The awkward thing about this site is that it asks a binder for two kinds of chemistry at once. The target is a C2 domain-containing protein from flowering plants. It offers an exposed strand, Leu122 to Arg128, with greasy side chains (Leu122, Phe124) close to a crowd of positive charge (Arg128, Arg130, Arg136, Arg145). A binder has to cover the grease, pair with the strand and answer the arginines.

Target sequence: MEGRRRRRRDRSEKMMQDKLASLEITVLSAEDLTHSRRPVKKNAFVIVRTGSRTHASTSPHTDGGSFPRWNQKLRLSLPRSSRSIAVEVRCKTGPDERVLGEVSIPVSEFYGSELRLPSDYLHFLSYRLRDRRGERNGIINLSIRAHGVQVSVHRPAPAPAFYSRAPGRPDSAGVAVGIPMPSYRYTA

Starting binder, 67 residues: MLSDEELDELALKLAKKLKEKFGINKLKFLPFIIDKDIVRIRIKDDDNGSPVIEFEIDIEELKELVK

The predicted pose of the binder on its target:
Amino acid sequence: MEGRRRRRRDRSEKMMQDKLASLEITVLSAEDLTHSRRPVKKNAFVIVRTGSRTHASTSPHTDGGSFPRWNQKLRLSLPRSSRSIAVEVRCKTGPDERVLGEVSIPVSEFYGSELRLPSDYLHFLSYRLRDRRGERNGIINLSIRAHGVQVSVHRPAPAPAFYSRAPGRPDSAGVAVGIPMPSYRYTA
Amino acid sequence: MLSDEELDELALKLAKKLKEKFGINKLKFLPFIIDKDIVRIRIKDDDNGSPVIEFEIDIEELKELVK
């Protein structure tokens, strides 16, 4: 009567059944890319990593300069263990590759029941890139759709939609004083 | 219903208008969320900061706004 132990071992080895999602990531464009404070001339490309062994990259943009526009869709698995995805922009100069900048995007920005969004929601994300010294270098624009919804961790998604959505969320909203009160319809 | 390409184009146009309104250096992070009928827009000051402002707008109103 030893069959029970084998199921435990199988569960560990089959944790791929607990893969969180499949991601469709469209790498749209980057802005204001520099290398050694000079505008990047060409051959910028983007690497996206969702785990230690899961990554994909765009083609180099041969002539986009400092404002490349790829419009390239990448498909990646999102492992259950991943709390963020890494986006790194490089340029290729002959045999050399230079890291121009990177950003780590929390998975919670585009996935999870805390968002209270349809499973097929298309997220647009625009993030500042930082170089190896932590200095700002450009912006990356991308969109993400996740398929294969997984349950969030143990919480029943406590009303997250309105915490920060309450117009005038104290400190966060205070920082945005540069944006006038919108005339749009509100939701909360 | 808009395609992914059309939604991406709308998002980029909105980002451009927001950068123009507030200056390029002020709008360095513009994460926002797009849906079929309602676009939720979330603007951040830094890569890892809380949203500076968040609002929702009807997709048809967004199209008019970014024309």

The starting binder lays its first helix and first strand on this site. In helix 1, Leu7, Ala11 and Leu12 cover target residues Leu28, Leu122 and Phe124, while in strand 1, binder Leu30 and Phe32 pair through their backbones with target Ser126 and Phe124. Everything below, structures and outcomes alike, is computed; nothing has been measured. Each round is judged against the baseline, meaning the best design so far.

In the first round, D8N/K28D/F29S is likely an improvement, and a large one, so all three substitutions enter the baseline. Binder Lys28, at the start of strand 1, only grazes target Tyr127 and Arg128. Asp28 pairs with Arg128 through the backbone and forms salt bridges with Arg130 and Arg136. Asn8, in helix 1, keeps Asp8's contact with target Leu28 and its hydrogen bond to Ser143, and Ser29 keeps only the Tyr127 part of Phe29's contact with Ser126 and Tyr127. Swapping a positive charge for a negative one beside arginines probably helps, but the three arrive together, so none can claim the gain.

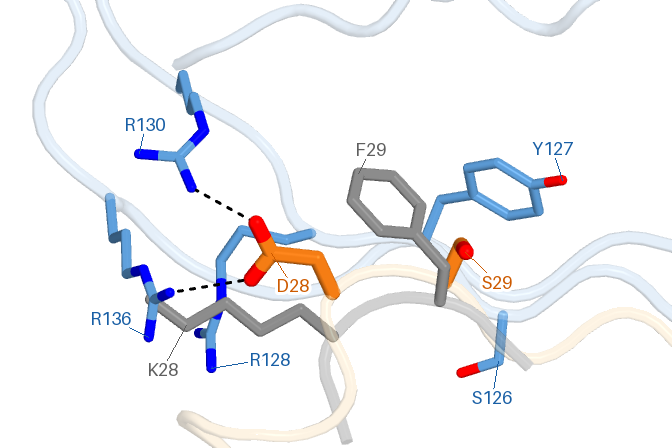
K28D and F29S in close-up, with the old side chains gray, the new ones orange and target residues Ser126, Tyr127, Arg128, Arg130 and Arg136 blue. These views use one predicted model apiece and draw its polar contacts as dashes; the text counts only contacts that most of the models share.

Computed for N25E/R40I/N48E: weaker binding to the target, so the baseline stands. Binder Asn25, in the loop before strand 1, hydrogen-bonds to target Arg136 through both backbone and side chain; Glu25 merely grazes it. In strand 2, Arg40's side chain bonds to the backbone of target Leu115 and rests against Leu117. Ile40 keeps only the Leu117 contact, presumably because its side chain has no polar group to offer. Residue 48 has no lasting contact either way.

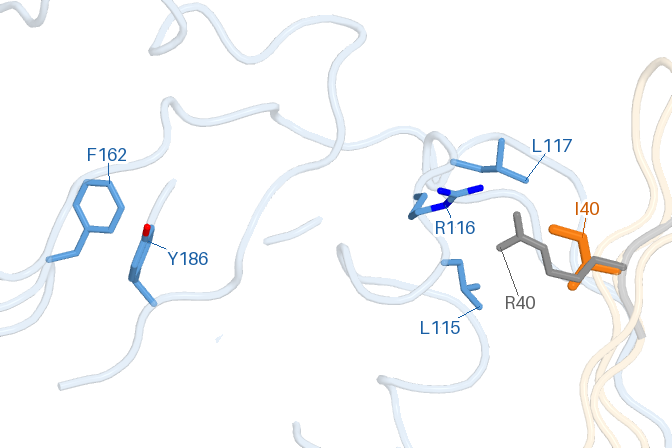
R40I in close-up, with target residues Leu115, Arg116, Leu117, Phe162 and Tyr186.

According to the prediction, the E9L/F32L/E54M variant binds the target much worse than the baseline, which is kept. Binder Glu9, in helix 1, loses its salt bridge with target Arg69, as an uncharged leucine must. In mid-strand 1, Leu32 still pairs with and covers Phe124, though it is smaller than phenylalanine and not aromatic. Residue 54 makes no lasting contact before or after. Away from the substitutions, binder Asp35 loses its salt bridge with Arg145. The round can't say which change costs most.

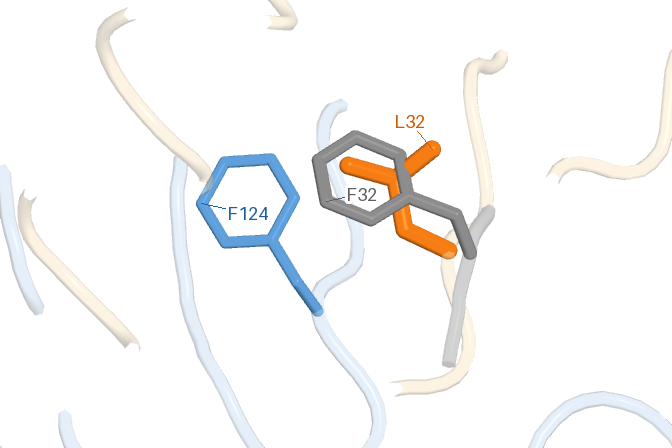
F32L in close-up beside target Phe124, with the old binder laid onto the new pose.

Carrying L30I, the binder is expected to bind far worse than the baseline, so Leu30 stays. This is a single substitution in strand 1, and the backbone pairing with target Ser126 survives it. The listed losses lie elsewhere: binder Lys36 leaves Tyr121, and Arg40 leaves Leu117. Leucine and isoleucine are equally greasy and differ only in shape, and the contacts don't explain so large a drop.

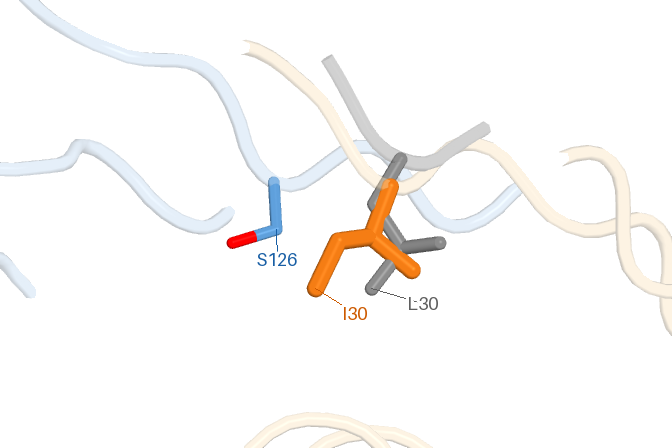
L30I in close-up, with target Ser126.

I38V/E56F is likely a wash, and the baseline doesn't change. Neither binder residue, Ile38 in strand 2 or Glu56 in strand 3, has a lasting contact with the target. Val38 grazes Leu117 and Phe56 finds nothing. Two small contacts disappear elsewhere, Asp35 against Leu122 and Arg42's hydrogen bond to the backbone of Glu109. Positions this far from the contacts probably have little to say about binding.

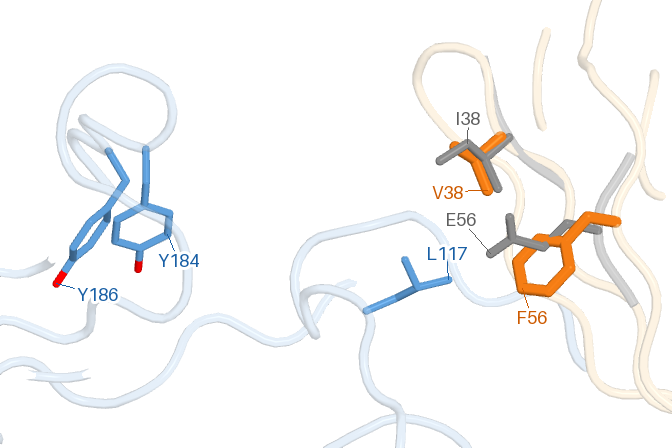
I38V and E56F in close-up, with target residues Leu117, Tyr184 and Tyr186.

Computed for D28A: much weaker binding to the target, so Asp28 is retained. Here the acid is tested alone. Ala28 keeps both the backbone pairing and the side-chain contact with target Arg128, but the salt bridges with Arg130 and Arg136 vanish. Binder Asp46 picks up a salt bridge with Arg130, which evidently doesn't make up for it, while Asp35 loses its own with Arg145. The likeliest reading is that this corner needs the negative charge itself.

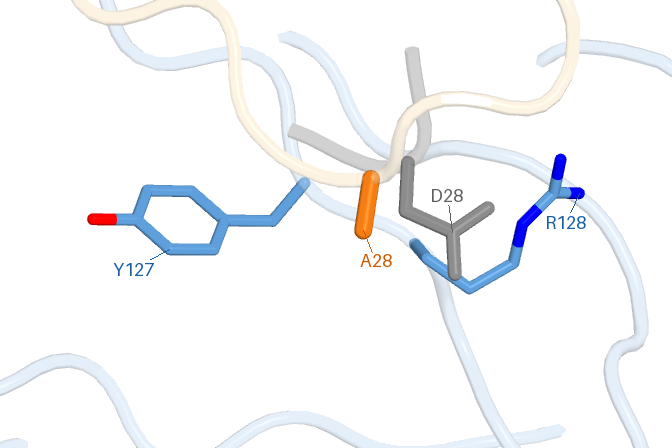
D28A in close-up, with target residues Tyr127 and Arg128 and the old binder laid onto the new pose.

According to the prediction, the D4V/L30F variant binds the target far worse than the baseline, which again holds. Binder Asp4, near the start of helix 1, has a salt bridge with target Arg145, despite sitting near the like-charged Glu24. Val4 only skims Leu122 and Arg145. In strand 1, Phe30 keeps the backbone pairing with Ser126 and even adds side-chain contact there. Losing the charge at position 4 is a plausible cause, but the bulkier residue 30 can't be cleared.

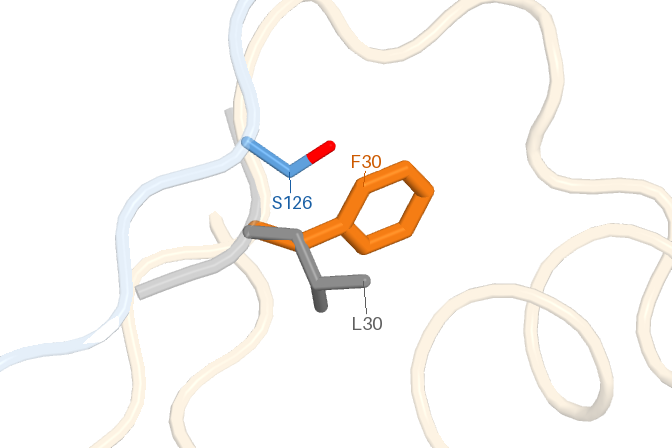
L30F in close-up beside target Ser126, with the old binder laid onto the new pose.

Carrying P31A, the binder is predicted to bind better than the baseline, and Ala31 joins it. Binder Pro31, in strand 1, lightly touches target Glu109, Phe124, Leu125 and Tyr127; Ala31 touches only Phe124 and Leu125. The gains are at its neighbors: Ile34 now lies against Leu122, and Arg42 forms a salt bridge with Glu109. Asp28 loses its side-chain contact with Arg128, and Ile33 leaves Leu117. Perhaps the smaller residue lets the strand settle more favorably.

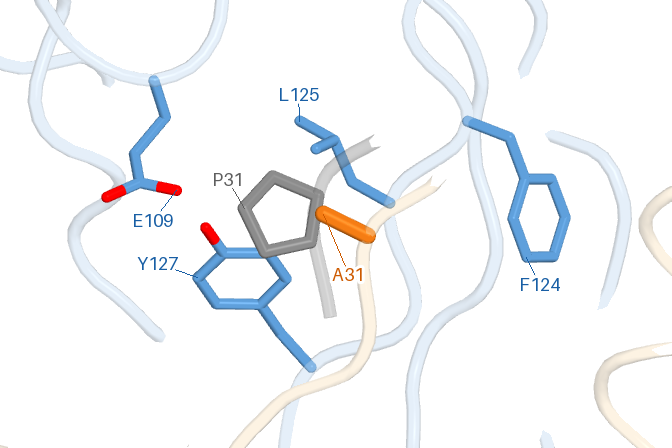
P31A in close-up, with target residues Glu109, Phe124, Leu125 and Tyr127.

N8R/K44H/E54I is likely a setback, and a large one; the baseline is unchanged. In helix 1, Arg8 actually gains contacts, reaching target Thr26 as well as Leu28 and Ser143, but it also brings its positive charge near Lys73. In strand 2, His44 loses Lys44's salt bridge with Glu109. Ile54 grazes Ile179. Repulsion at position 8 and the lost salt bridge at 44 are both reasonable suspects, and the round doesn't separate them.

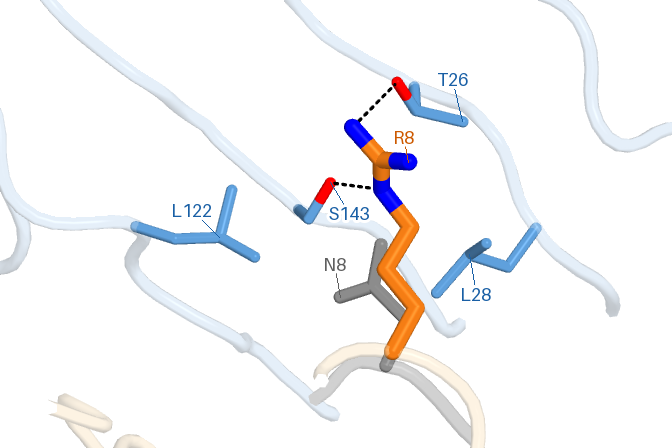
N8R in close-up, with target residues Thr26, Leu28, Leu122 and Ser143.

Computed for L7A/N25Y: much weaker binding to the target, so neither is adopted. Binder Leu7, in helix 1, covers target Leu122, and the smaller Ala7 only skims it. In the loop, Asn25's backbone hydrogen bond to Arg136 is gone, and Tyr25 gets no more than a light touch on Arg128. Lost greasy surface at position 7 probably contributes, though the share of each substitution is unknown.

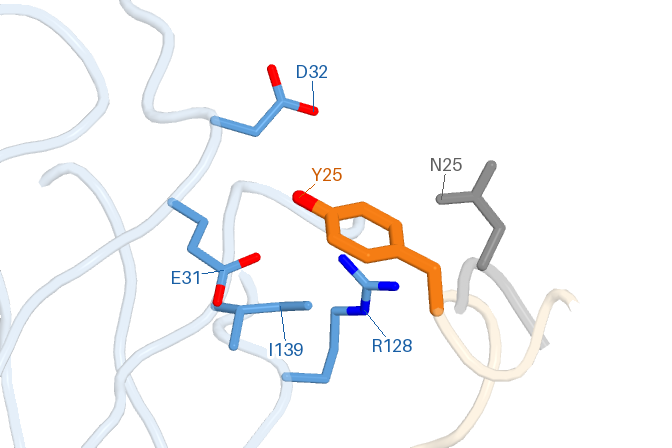
N25Y in close-up, with target residues Glu31, Asp32, Arg128 and Ile139 and the old binder laid onto the new pose.

According to the prediction, the A15G/I24V/I34V variant binds the target far worse than the baseline, which stays put. All three substitutions trim greasy side chains. Gly15, in helix 1, loses contact with target Phe124; Val24, in the loop, loses Ile139 but keeps its backbone hydrogen bond to Arg128; Val34, in strand 1, keeps its backbone pairing with Leu122 but not the side-chain contact. The combined loss of greasy contact fits the result.

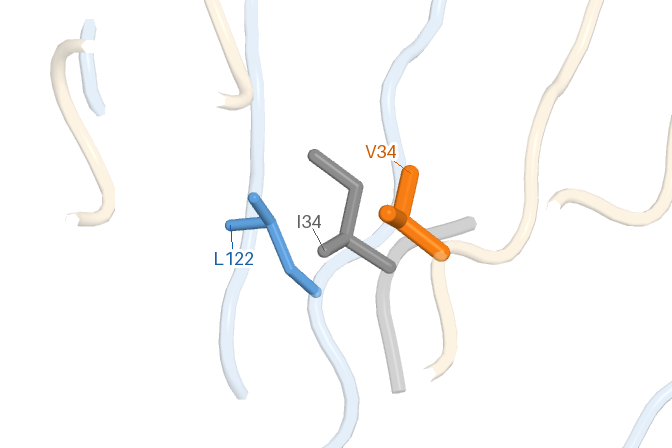
I34V in close-up, with target Leu122.

Carrying K19A, the binder is modelled as binding much worse than the baseline, so Lys19 remains. Toward the end of helix 1, this one lysine has a salt bridge with target Glu31, hydrogen bonds to Ser126 and Asn141, and contact with Ile139. Ala19 has none of these. A short, uncharged side chain most likely can't replace a long, charged one here.

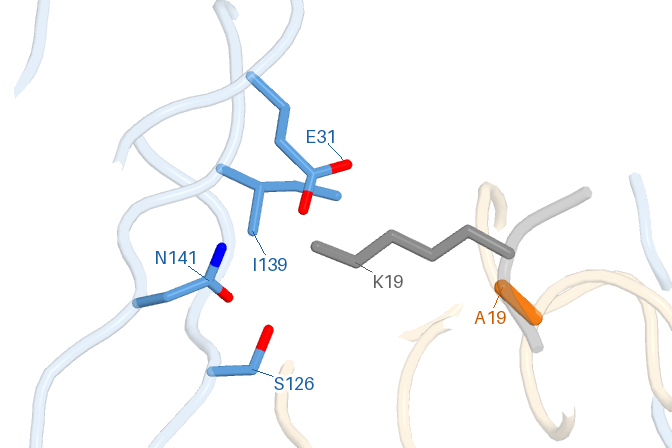
K19A in close-up, with target residues Glu31, Ser126, Ile139 and Asn141.

N8S is likely a setback, though not among the largest, and Asn8 stays in the baseline. Ser8 is also polar, and it keeps both the contact with target Leu28 and the hydrogen bond to Ser143. The contact list therefore doesn't explain the loss; serine's smaller size may matter.

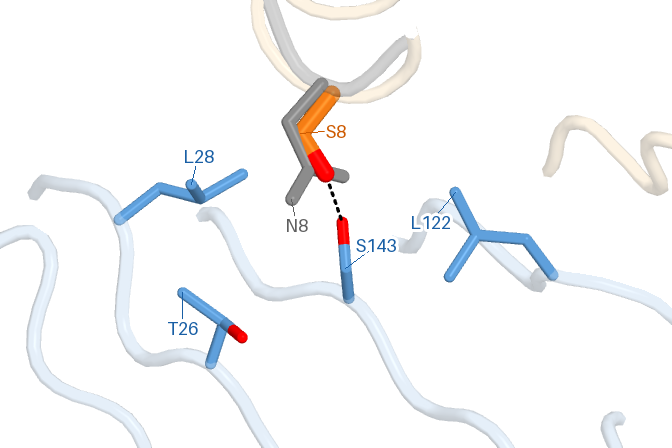
N8S in close-up, with target residues Thr26, Leu28, Leu122 and Ser143.

Computed for F32H/P51K: much weaker binding to the target, and the baseline carries on. In strand 1, His32 still pairs with and lies against target Phe124, but binder Leu12 and Ala15 both lose their contact with that same phenylalanine, and Ile34 loses its backbone pairing with Leu122. Residue 51, in a loop, has no lasting contact either way. Histidine is more polar than phenylalanine, which probably suits this greasy spot less well.

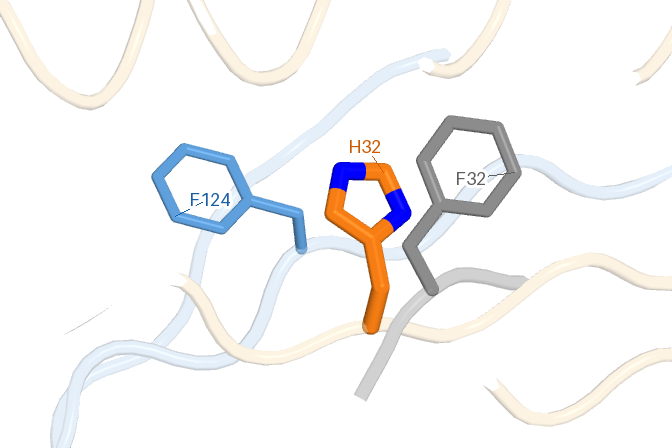
F32H in close-up, with target Phe124.

According to the prediction, the D4E/L12I variant binds the target far worse than the baseline, so both original residues stay. Glu4 keeps the salt bridge with target Arg145 and adds contacts with Lys73, Thr26 and Leu122, yet it sits near the like-charged Glu24. In helix 1, Ile12 still covers Leu28 and Phe124 but loses Asn141. More contacts don't bring a better prediction here, and the list doesn't settle why.

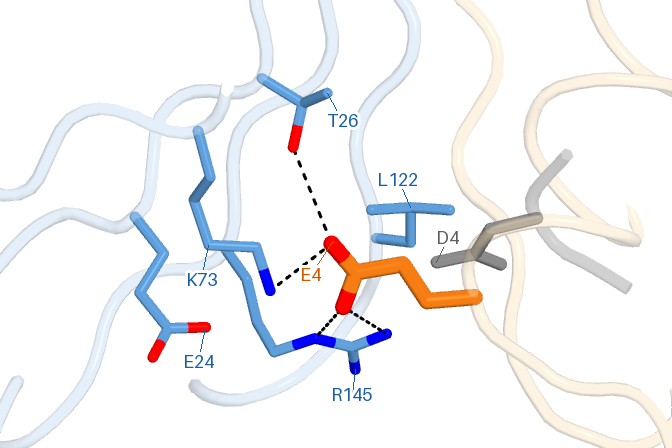
D4E in close-up, with target residues Glu24, Thr26, Lys73, Leu122 and Arg145.

Carrying F32H/I34V, the binder is expected to bind much worse than the baseline, which is retained. His32 again keeps its listed contacts with target Phe124, and Val34 again pairs with Leu122 without its side chain lying against it. Binder Arg40 regains its contacts with Leu115 and Leu117, to no visible benefit. A more polar residue and a smaller one, both facing greasy target side chains, are the likely trouble.

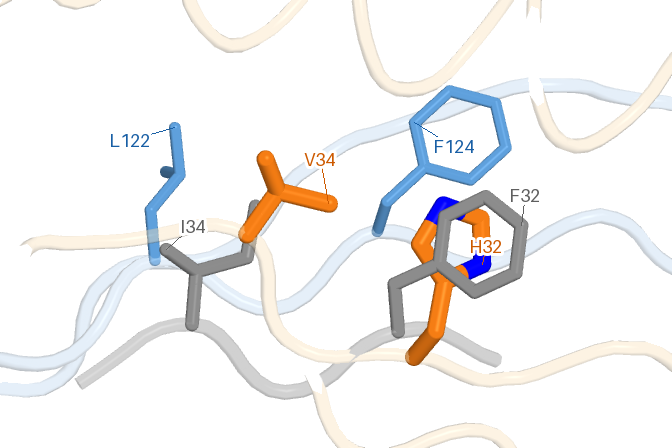
F32H and I34V in close-up, with target residues Leu122 and Phe124 and the old binder laid onto the new pose.

K19R/I33R is likely an improvement, and both arginines enter the baseline. Arg19 gives up the salt bridge with target Glu31 and the bond to Asn141, but its side chain now hydrogen-bonds to both the backbone and side chain of Ser126 and still lies against Ile139, even with Arg128's like charge nearby. In strand 1, Arg33 covers Tyr121 and His123 just as Ile33 does. A long, positive side chain appears to suit position 19, but the two substitutions share the credit.

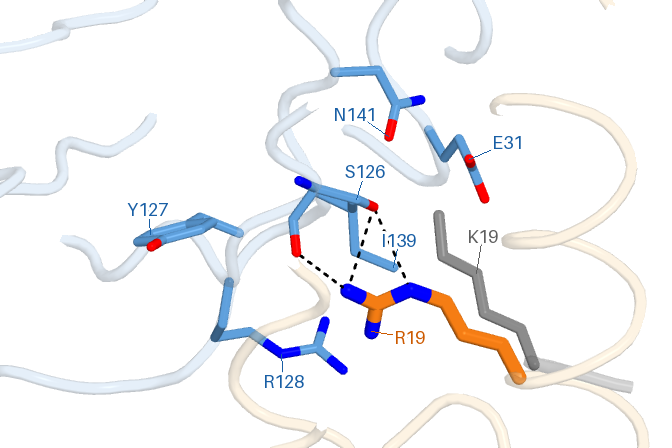
K19R in close-up, with target residues Glu31, Ser126, Tyr127, Arg128, Ile139 and Asn141.

That makes the overall best design the starting binder plus D8N, K19R, K28D, F29S, P31A and I33R, predicted to bind far better than the start.

Best design: MLSDEELNELALKLAKKLREKFGINKLDSLAFRIDKDIVRIRIKDDDNGSPVIEFEIDIEELKELVK

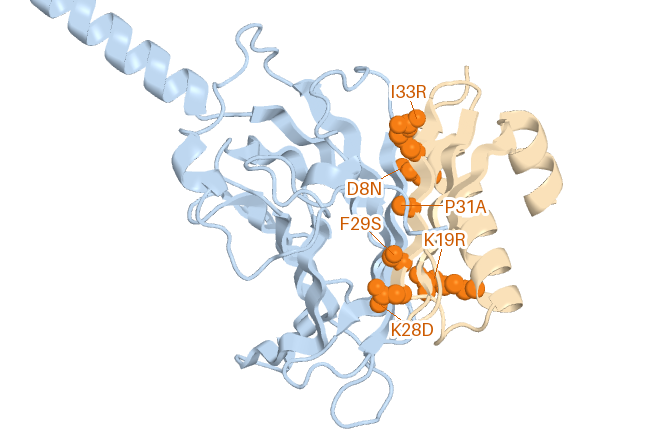
The whole final complex, with the target pale blue, the binder pale orange and the side chains that differ from the start shown as orange spheres.

So what does this target want from a binder? The predictions favor an acid at position 28, facing Arg130 and Arg136, and removing it alone is costly. They favor a long, positive side chain at 19, where alanine alone fails badly; arginine over lysine is less certain, since it arrives with I33R. Asparagine is preferred to serine at 8, leucine to isoleucine at 30, and alanine to proline at 31, each tested singly.

The greasy core looks just as demanding, though the evidence comes from combined substitutions. Keep Leu7, Leu12 and Ala15 on the helix and Phe32 and Ile34 on the strand, against target Leu28, Leu122 and Phe124. Asp4, opposite Arg145, also looks worth keeping, since both valine and glutamate appear there only in losing combinations.

What to avoid: trimming or adding polarity where the binder meets Leu122 and Phe124, and removing charges that answer the target's own. Don't judge a substitution by its contact list alone, either. L30I and N8S keep their direct contacts and are still predicted to bind worse.